Side-chain replacements in a minibinder for 1-phosphofructokinase

Target, 1-phosphofructokinase from Ruminococcus flavefaciens (possibly a single domain): MSIFRTDSILLKPNDRELGEIFGAELTTPEQAAGYAEKLRGMGARNVLLSMAEKGAVLLDENGVLHKCGVCSGTVRNSVGAGDSMVAGFVAGAVNGDYDYALKLGTACGGATVFSDGLAKRPLIDELMKQL

Starting binder, 82 residues: QPFEFSEDTSIDEILEFFEEEIEEVAKELGMSSEELVTLFKKAYEKDPSFVLAFFNIAIQFDNPEAFEAFMENLLERFEQSQ

Computed backbone of the complex, before any changes:
Amino acid sequence: MSIFRTDSILLKPNDRELGEIFGAELTTPEQAAGYAEKLRGMGARNVLLSMAEKGAVLLDENGVLHKCGVCSGTVRNSVGAGDSMVAGFVAGAVNGDYDYALKLGTACGGATVFSDGLAKRPLIDELMKQL
Amino acid sequence: QPFEFSEDTSIDEILEFFEEEIEEVAKELGMSSEELVTLFKKAYEKDPSFVLAFFNIAIQFDNPEAFEAFMENLLERFEQSQ
């Protein structure tokens, strides 16, 4: 399974992939932190787990746990939200500020969900203000 | 002037827009630009929404270090054993 390659800067499993690995869905931040620790123990660098309306958790490559809330908006299209979240994390992580990277990933994912098309910078910036 | 992608933007348009950045990244990775373009086209064939999301976000942040990180992450996800 390609999501378990340890050479990628970020591992972000979706719900199906988590079900395949752990046989369960995320329901609490404590579960997410525990699963993230297991995935890092298997070799992942940074692990991002999204809990939908309960926000997201990042366990970074230094073993530091970060948490982020959710963006508010009207759902228009969920296609590619996880991919945009990964892309936003990568953009935000270039200077090693993983709390910022988590927030930017969350805003990019949110902007995708709240747009009819591809996420645009003005909406991403607006959503960053919520976080 | 910000360049904006749409869902109708082709992979060829994306690669043309980023031509100079791709040349710089290919040099740093020790491969030709043609090899890197081929890898991106293969990635696009396998997962167009993922590739579009990455390049769409890359263009929003106009940061050479972020672009390089995008390219490395993309290649790591779609790299086959050589």
């Amino acid at each position: 399974m390609s999501i378990f390659r340890t050479d990628s800067i970020l591992l972000k499993p979706n719900d199906r992939e988590l079900g395949e690995i752990f046989g369960a869905e995320l329901t609490t931040p404590e579960q997410a932190a525990g699963y993230a620790e297991k995935l890092r123990g298997m070799g992942a660098r940074n692990v991002l787990l999204s809990m939908a309306e309960k926000g997201a958790v990042l366990l970074d490559e230094n073993g530091v746990l970060h948490k982020c809330g959710v963006c508010s908006g009207t759902v228009r299209n969920s296609v590619g939200a996880g991919d945009s979240m990964v892309a936003g994390f990568v953009a935000g992580a270039v200077n090693g500020d993983y709390d910022y990277a988590l927030k930017l990933g969350t805003a990019c994912g949110g902007a995708t969900v709240f747009s009819d098309g591809l996420a645009k910078r003005p909406l991403i910036d607006e959503l960053m203000k919520q976080l | 002037q910000p360049f904006e992608f749409s869902e109708d933007t082709s992979i060829d348009e994306i690669l043309e827009f980023f031509e100079e950045e791709i040349e710089e990244v290919a040099k740093e990775l020790g491969m030709s630009s043609e090899e890197l373009v081929t890898l991106f086209k293969k990635a696009y064939e396998k997962d167009p929404s993922f590739v579009l999301a990455f390049f769409n976000i890359a263009i929003q942040f106009d940061n050479p270090e972020a672009f390089e990180a995008f390219m490395e992450n993309l290649l790591e996800r779609f790299e086959q054993s050589q």

The site on the target is a largely nonpolar helical face (V86, A87, V90, A91, V94), with acidic D83 at one end and L104 and C108 alongside. The target's L118 to R121 stretch and N-terminal segment flank it. The binder meets it mainly through helices 3 and 4. All structures and outcomes here are model predictions, untested by experiment. Each trial modifies the incumbent, the best design so far.

Trial 1. F54D with N56G, both in helix 3, yields a far looser predicted binder. No reliable pose emerges. Binder F54 had covered target V86 and A87, while N56 hydrogen-bonded to the backbone of target A119. A carboxylate near target D83 or a helix-loosening glycine could be responsible.

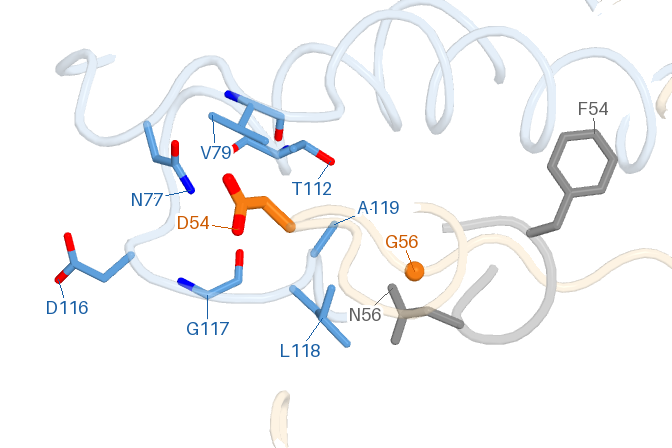
F54D and N56G overlaid on the earlier pose near target D116 to A119, with old side chains gray, new ones orange and target residues blue. Throughout, dashed lines are the polar contacts of just the one model drawn; only those that persist from model to model count as bonds in the text.

Trial 2. Should E79R be adopted, the target is expected to be held about equally tightly. Neither side chain at this helix 4 position keeps steady contact, which probably explains why reversing the charge matters little.

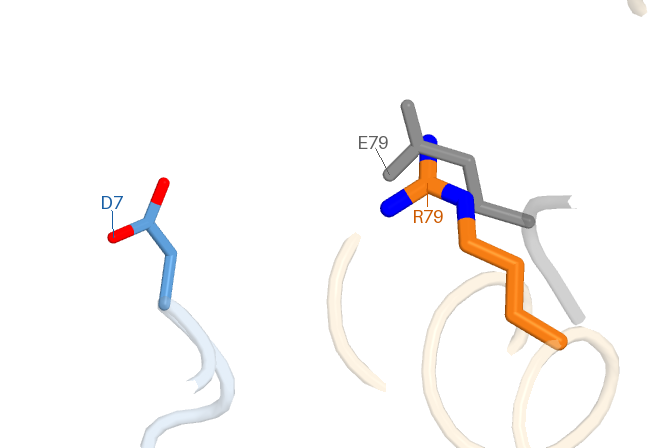
E79R with target D7.

Trial 3. The entry for E7Q, N56D, Q60R and F61W reads: likely much looser than the incumbent. The model cannot place this variant confidently. Binder Q60 had lain along target K120 and R121, where arginine would add like charge. Binder F61 had nestled among target A91, L104, C108 and R121, where tryptophan may be too bulky. Neither explanation is isolated.

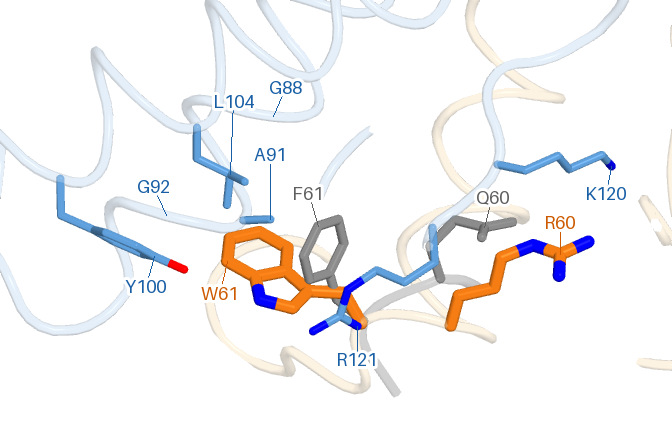
F61W and Q60R overlaid on the earlier pose, with target A91, L104, K120 and R121.

Trial 4. Next to the incumbent, the E4P, E7L, I57A and E65D variant is predicted to bind far worse. It has no dependable pose. Binder I57 had rested against target A87 and C108, and alanine plausibly leaves a hollow there. Shortening binder E65, which touched target V94, or altering the N-terminal loop may also contribute.

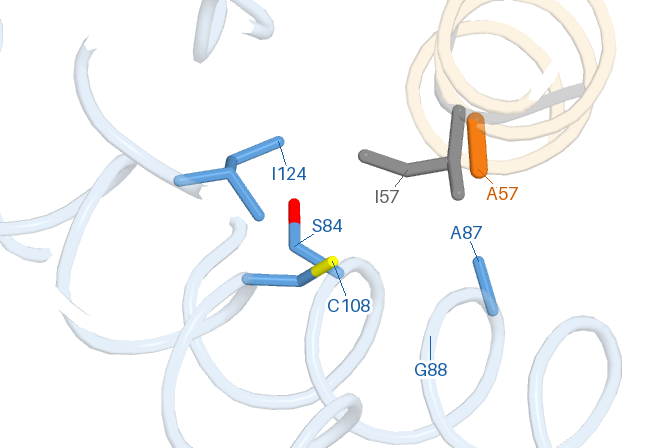
I57A overlaid on the earlier pose, with target A87, C108 and I124.

Trial 5. For E4V with N73L, the computed result is parity with the incumbent. Binder position 4 loses only a glancing contact. In helix 4, N73 had leaned on target I9 and V90, whereas leucine merely brushes target V86 and V90, so its hydrophobicity apparently goes unused.

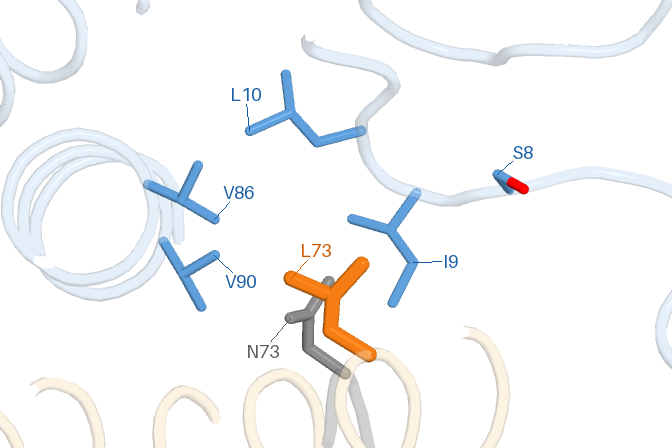
N73L with target I9, V86 and V90.

Trial 6. Applying E7D, E76K, R77L and F78M yields a looser predicted binder. Binder E76 had touched target D7 and S8, while the lysine sits near target R45, a possible repulsion. The other replaced positions make faint contact at most, and binder F61 loses target A91.

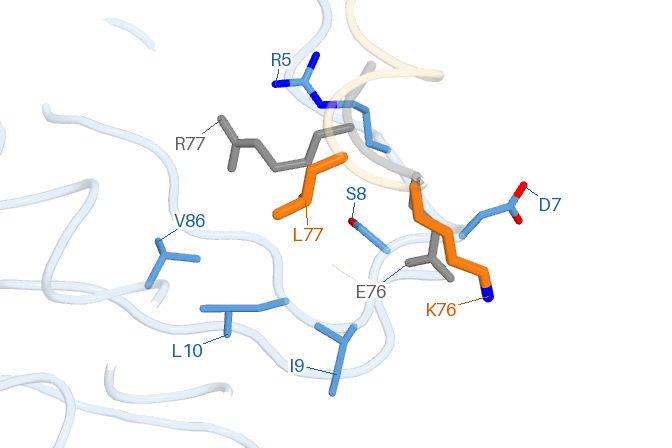
E76K and R77L with target R5, D7, S8 and V86.

Trial 7. With Q60E, E65K, A66I and Q80A adopted, the target is expected to be held more tightly. Binder E60 keeps the glutamine's backbone hydrogen bonds with target R121 and adds a salt bridge to target K120. In helix 4, K65 hydrogen-bonds to target N95, I66 settles against target A91 and V94, which alanine only grazed, and A80 stays clear. Charge pairing and fuller nonpolar packing may both help. This variant becomes the incumbent.

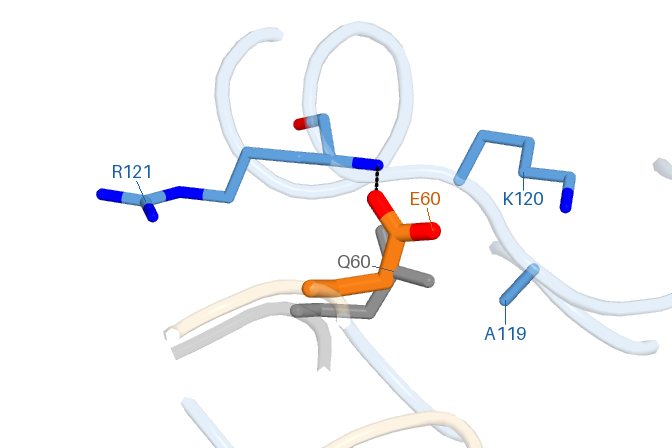
Q60E with target A119, K120 and R121.

Trial 8. The entry for E7Y with S49G reads: likely tighter than the incumbent. In the binder's N-terminal loop, tyrosine covers target G117 as well as L118, which glutamate already reached. Glycine in helix 3 gives up the serine's hydrogen bond to target D83. The broad ring is a plausible but unseparated source of the gain. Both replacements carry forward.

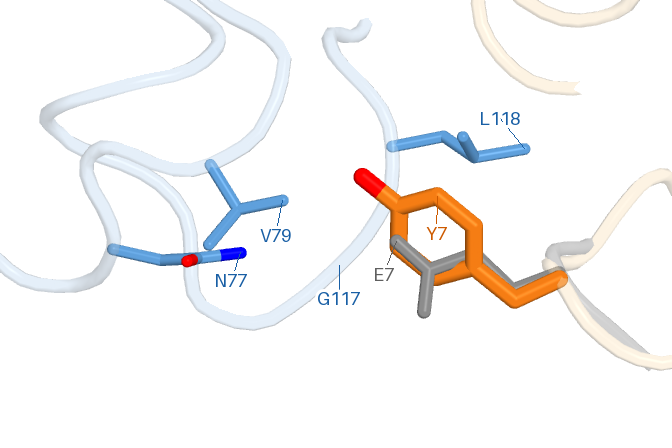
E7Y with target N77, V79, G117 and L118.

Trial 9. Against the incumbent, the I66N variant is predicted to bind far worse. Asparagine still meets target A91 but loses V94. This lone replacement suggests that the patch needs nonpolar cover, since an amide there would shed water without finding a hydrogen-bond partner. Isoleucine stays.

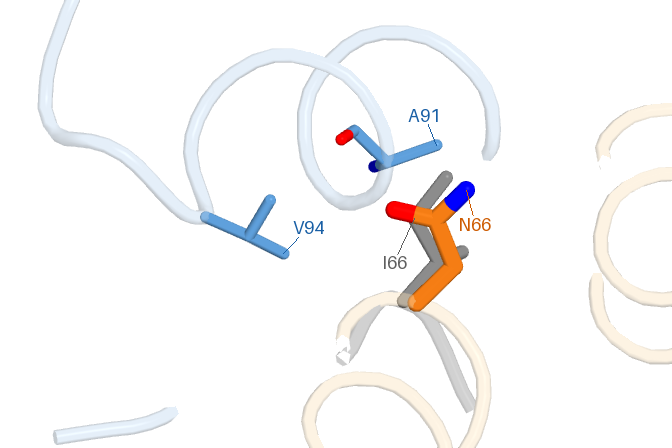
I66N with target A91 and V94.

Trial 10. For F54Y with E60D, the computed result is a loss of affinity. Tyrosine keeps the contacts with target V86 and A87, and aspartate keeps those with target K120 and R121. Binder N56 even gains a hydrogen bond to target K120, so the contacts do not explain the loss.

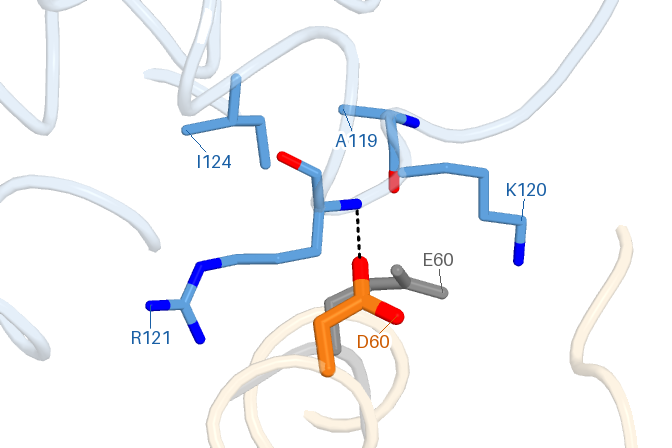
E60D with target K120, R121 and I124.

Trial 11. F70L, in helix 4, yields a tighter predicted binder. Leucine retains target A87 and V90 and lets go of A91. Meanwhile, binder N73 comes against target V90, and the bridge from binder E60 to target K120, which comes and goes between models, reappears. The smaller side chain may let the helices seat more closely. L70 joins the incumbent.

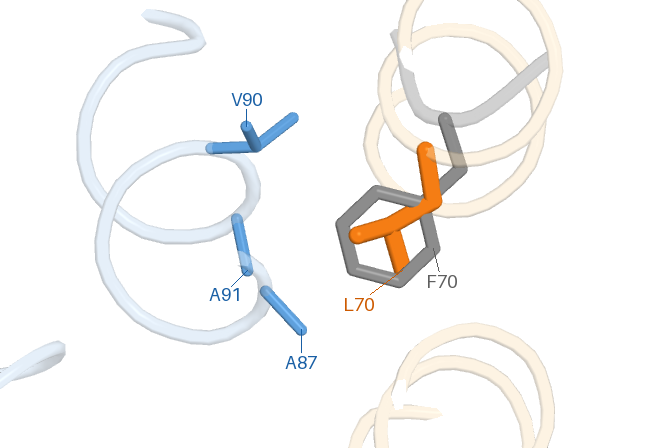
F70L with target A87, V90 and A91.

Trial 12. Should N56S and L70V be adopted, the expected hold on the target is about unchanged. Serine still touches target L118 but drops the hydrogen bond to A119, and valine trades target A87 for A91. New contacts from binder F54 to target D83 and binder F61 to target A91 may compensate. The incumbent stands.

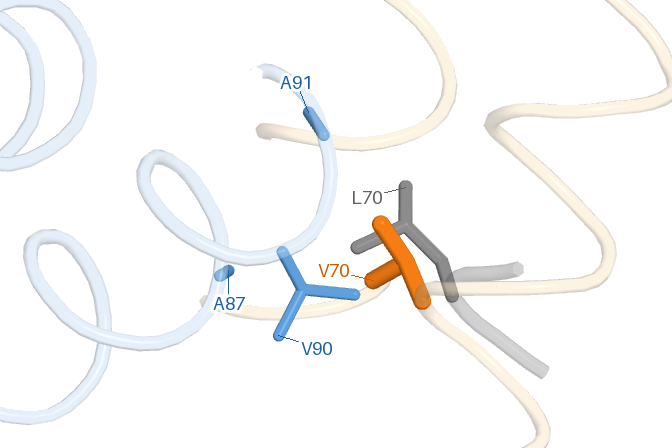
L70V with target A87, V90 and A91.

Trial 13. The entry for F54K, I57V, K65N and R77G reads: likely on par with the incumbent. Lysine only skims target V86 and A87, valine keeps target A87 without C108, asparagine loses the bond to target N95, and glycine makes no steady contact. Parity despite this thinning suggests that the ring at binder position 54 is dispensable. Nothing carries forward.

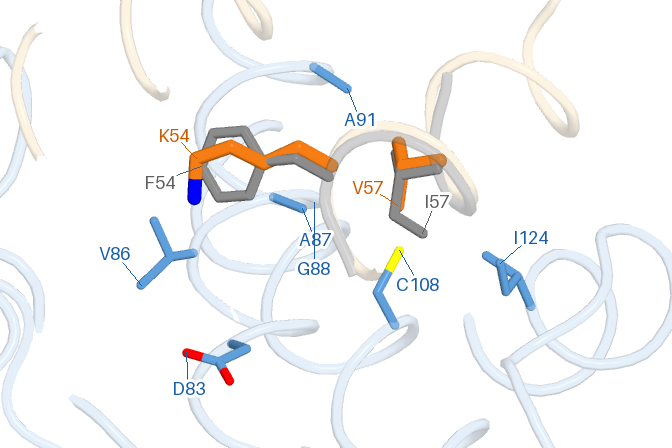
I57V and F54K with target D83, V86, A87 and C108.

Trial 14. Compared with the incumbent, the Q1G, F54S and E76V variant is predicted to bind better. Binder position 1 stays off the target, and serine just grazes target A87. Valine sits against target D7 and S8, which glutamate only brushed. Removing a negative charge beside that aspartate may help, though no replacement is isolated. All three carry forward, although the salt bridge to target K120 disappears.

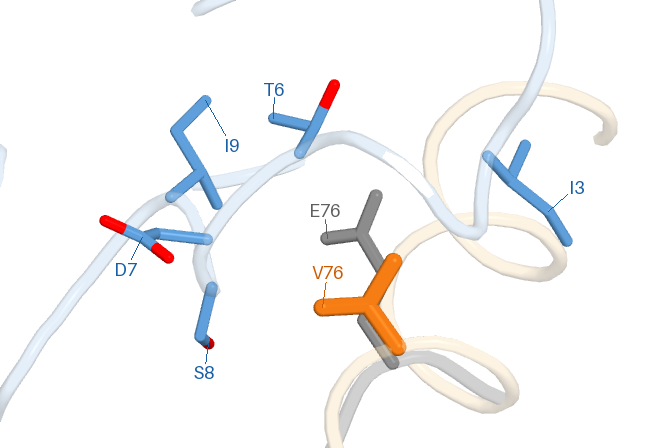
E76V with target I3 and T6 to I9.

Trial 15. For L39M, F50M, E60V and E72V, the computed result is parity. Binder M39 is off the interface, M50 extends its contacts to target A87, and V72 loses target I3. Binder V60 reaches target I124 and keeps its own backbone bond to target R121, suggesting that charge is optional here. The incumbent is kept.

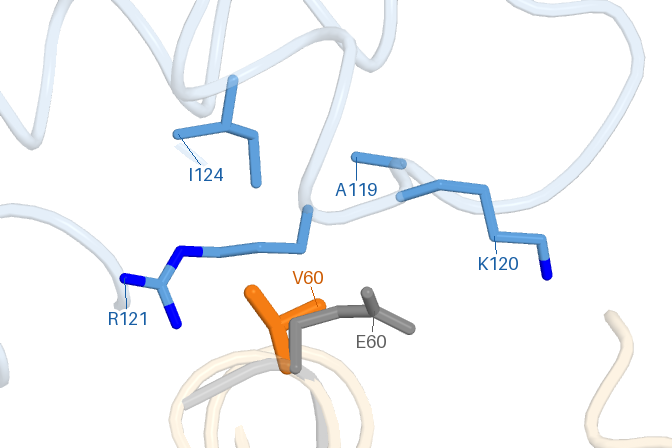
E60V with target K120, R121 and I124.

Trial 16. Applying E60D, F61V and I66Y yields a far looser predicted binder. No credible pose is found. Valine may underfill the space binder F61 occupied among target L104, R121 and I124, and tyrosine may crowd target A91 and V94. Aspartate at binder position 60 again accompanies a loss, but again not alone.

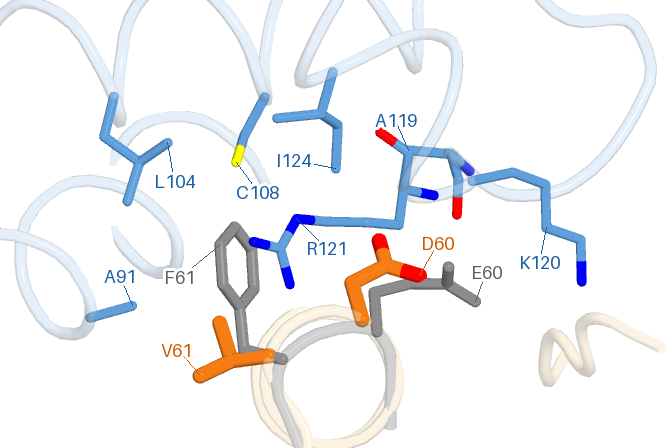
E60D and F61V overlaid on the earlier pose, with target L104, K120, R121 and I124.

Trial 17. If T38N, E60Q, V76E and E79K are adopted, the target is expected to be held about as tightly. Binder Q60 reproduces the glutamate's contacts, while N38 and K79 make no steady ones. Binder E76 brings like charge back near target D7 without a net penalty, which weakens the case for crediting valine in trial 14.

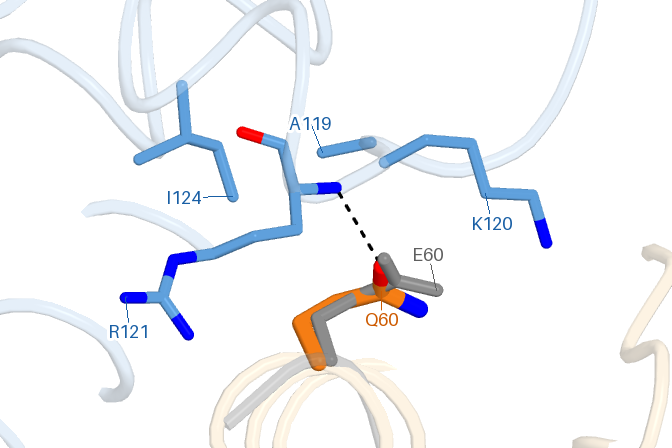
E60Q with target A119, K120 and R121.

The best design comes from trial 14, with a confidently modelled interface and far better predicted binding than the start. It carries Q1G, E7Y, S49G, F54S, Q60E, E65K, A66I, F70L, E76V and Q80A.

Final binder: GPFEFSYDTSIDEILEFFEEEIEEVAKELGMSSEELVTLFKKAYEKDPGFVLASFNIAIEFDNPKIFEALMENLLVRFEASQ

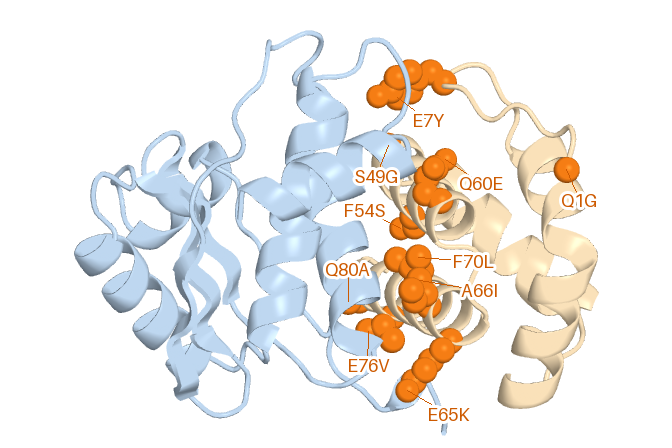
The final complex, with the target pale blue, the binder pale orange and side chains that differ from the start as orange spheres.

The predictions favor medium-sized aliphatic side chains over the target's helical face. The firmest evidence, from single replacements, is for isoleucine over asparagine at binder position 66, against target A91 and V94, and leucine over phenylalanine at 70, against target A87 and V90. They also favor keeping binder I57 (or valine) over target A87, and F61 among target L104, R121 and I124. Binder position 54 needs no ring.

At the edges, the favored binder lays Y7 over target G117 and L118, hydrogen-bonds N56 to target A119 and K65 to target N95, and rests F50 on target D83 and V86. Binder position 60 bonds to target R121 through its backbone and accepts glutamate, glutamine or valine.

The clearest thing to avoid is a small polar side chain at binder position 66. Also suspect, though seen only in combinations, are aspartate at 54, 56 or 60, glycine at 56, alanine at 57, arginine at 60, tryptophan or valine at 61, tyrosine at 54 or 66, and lysine at 76.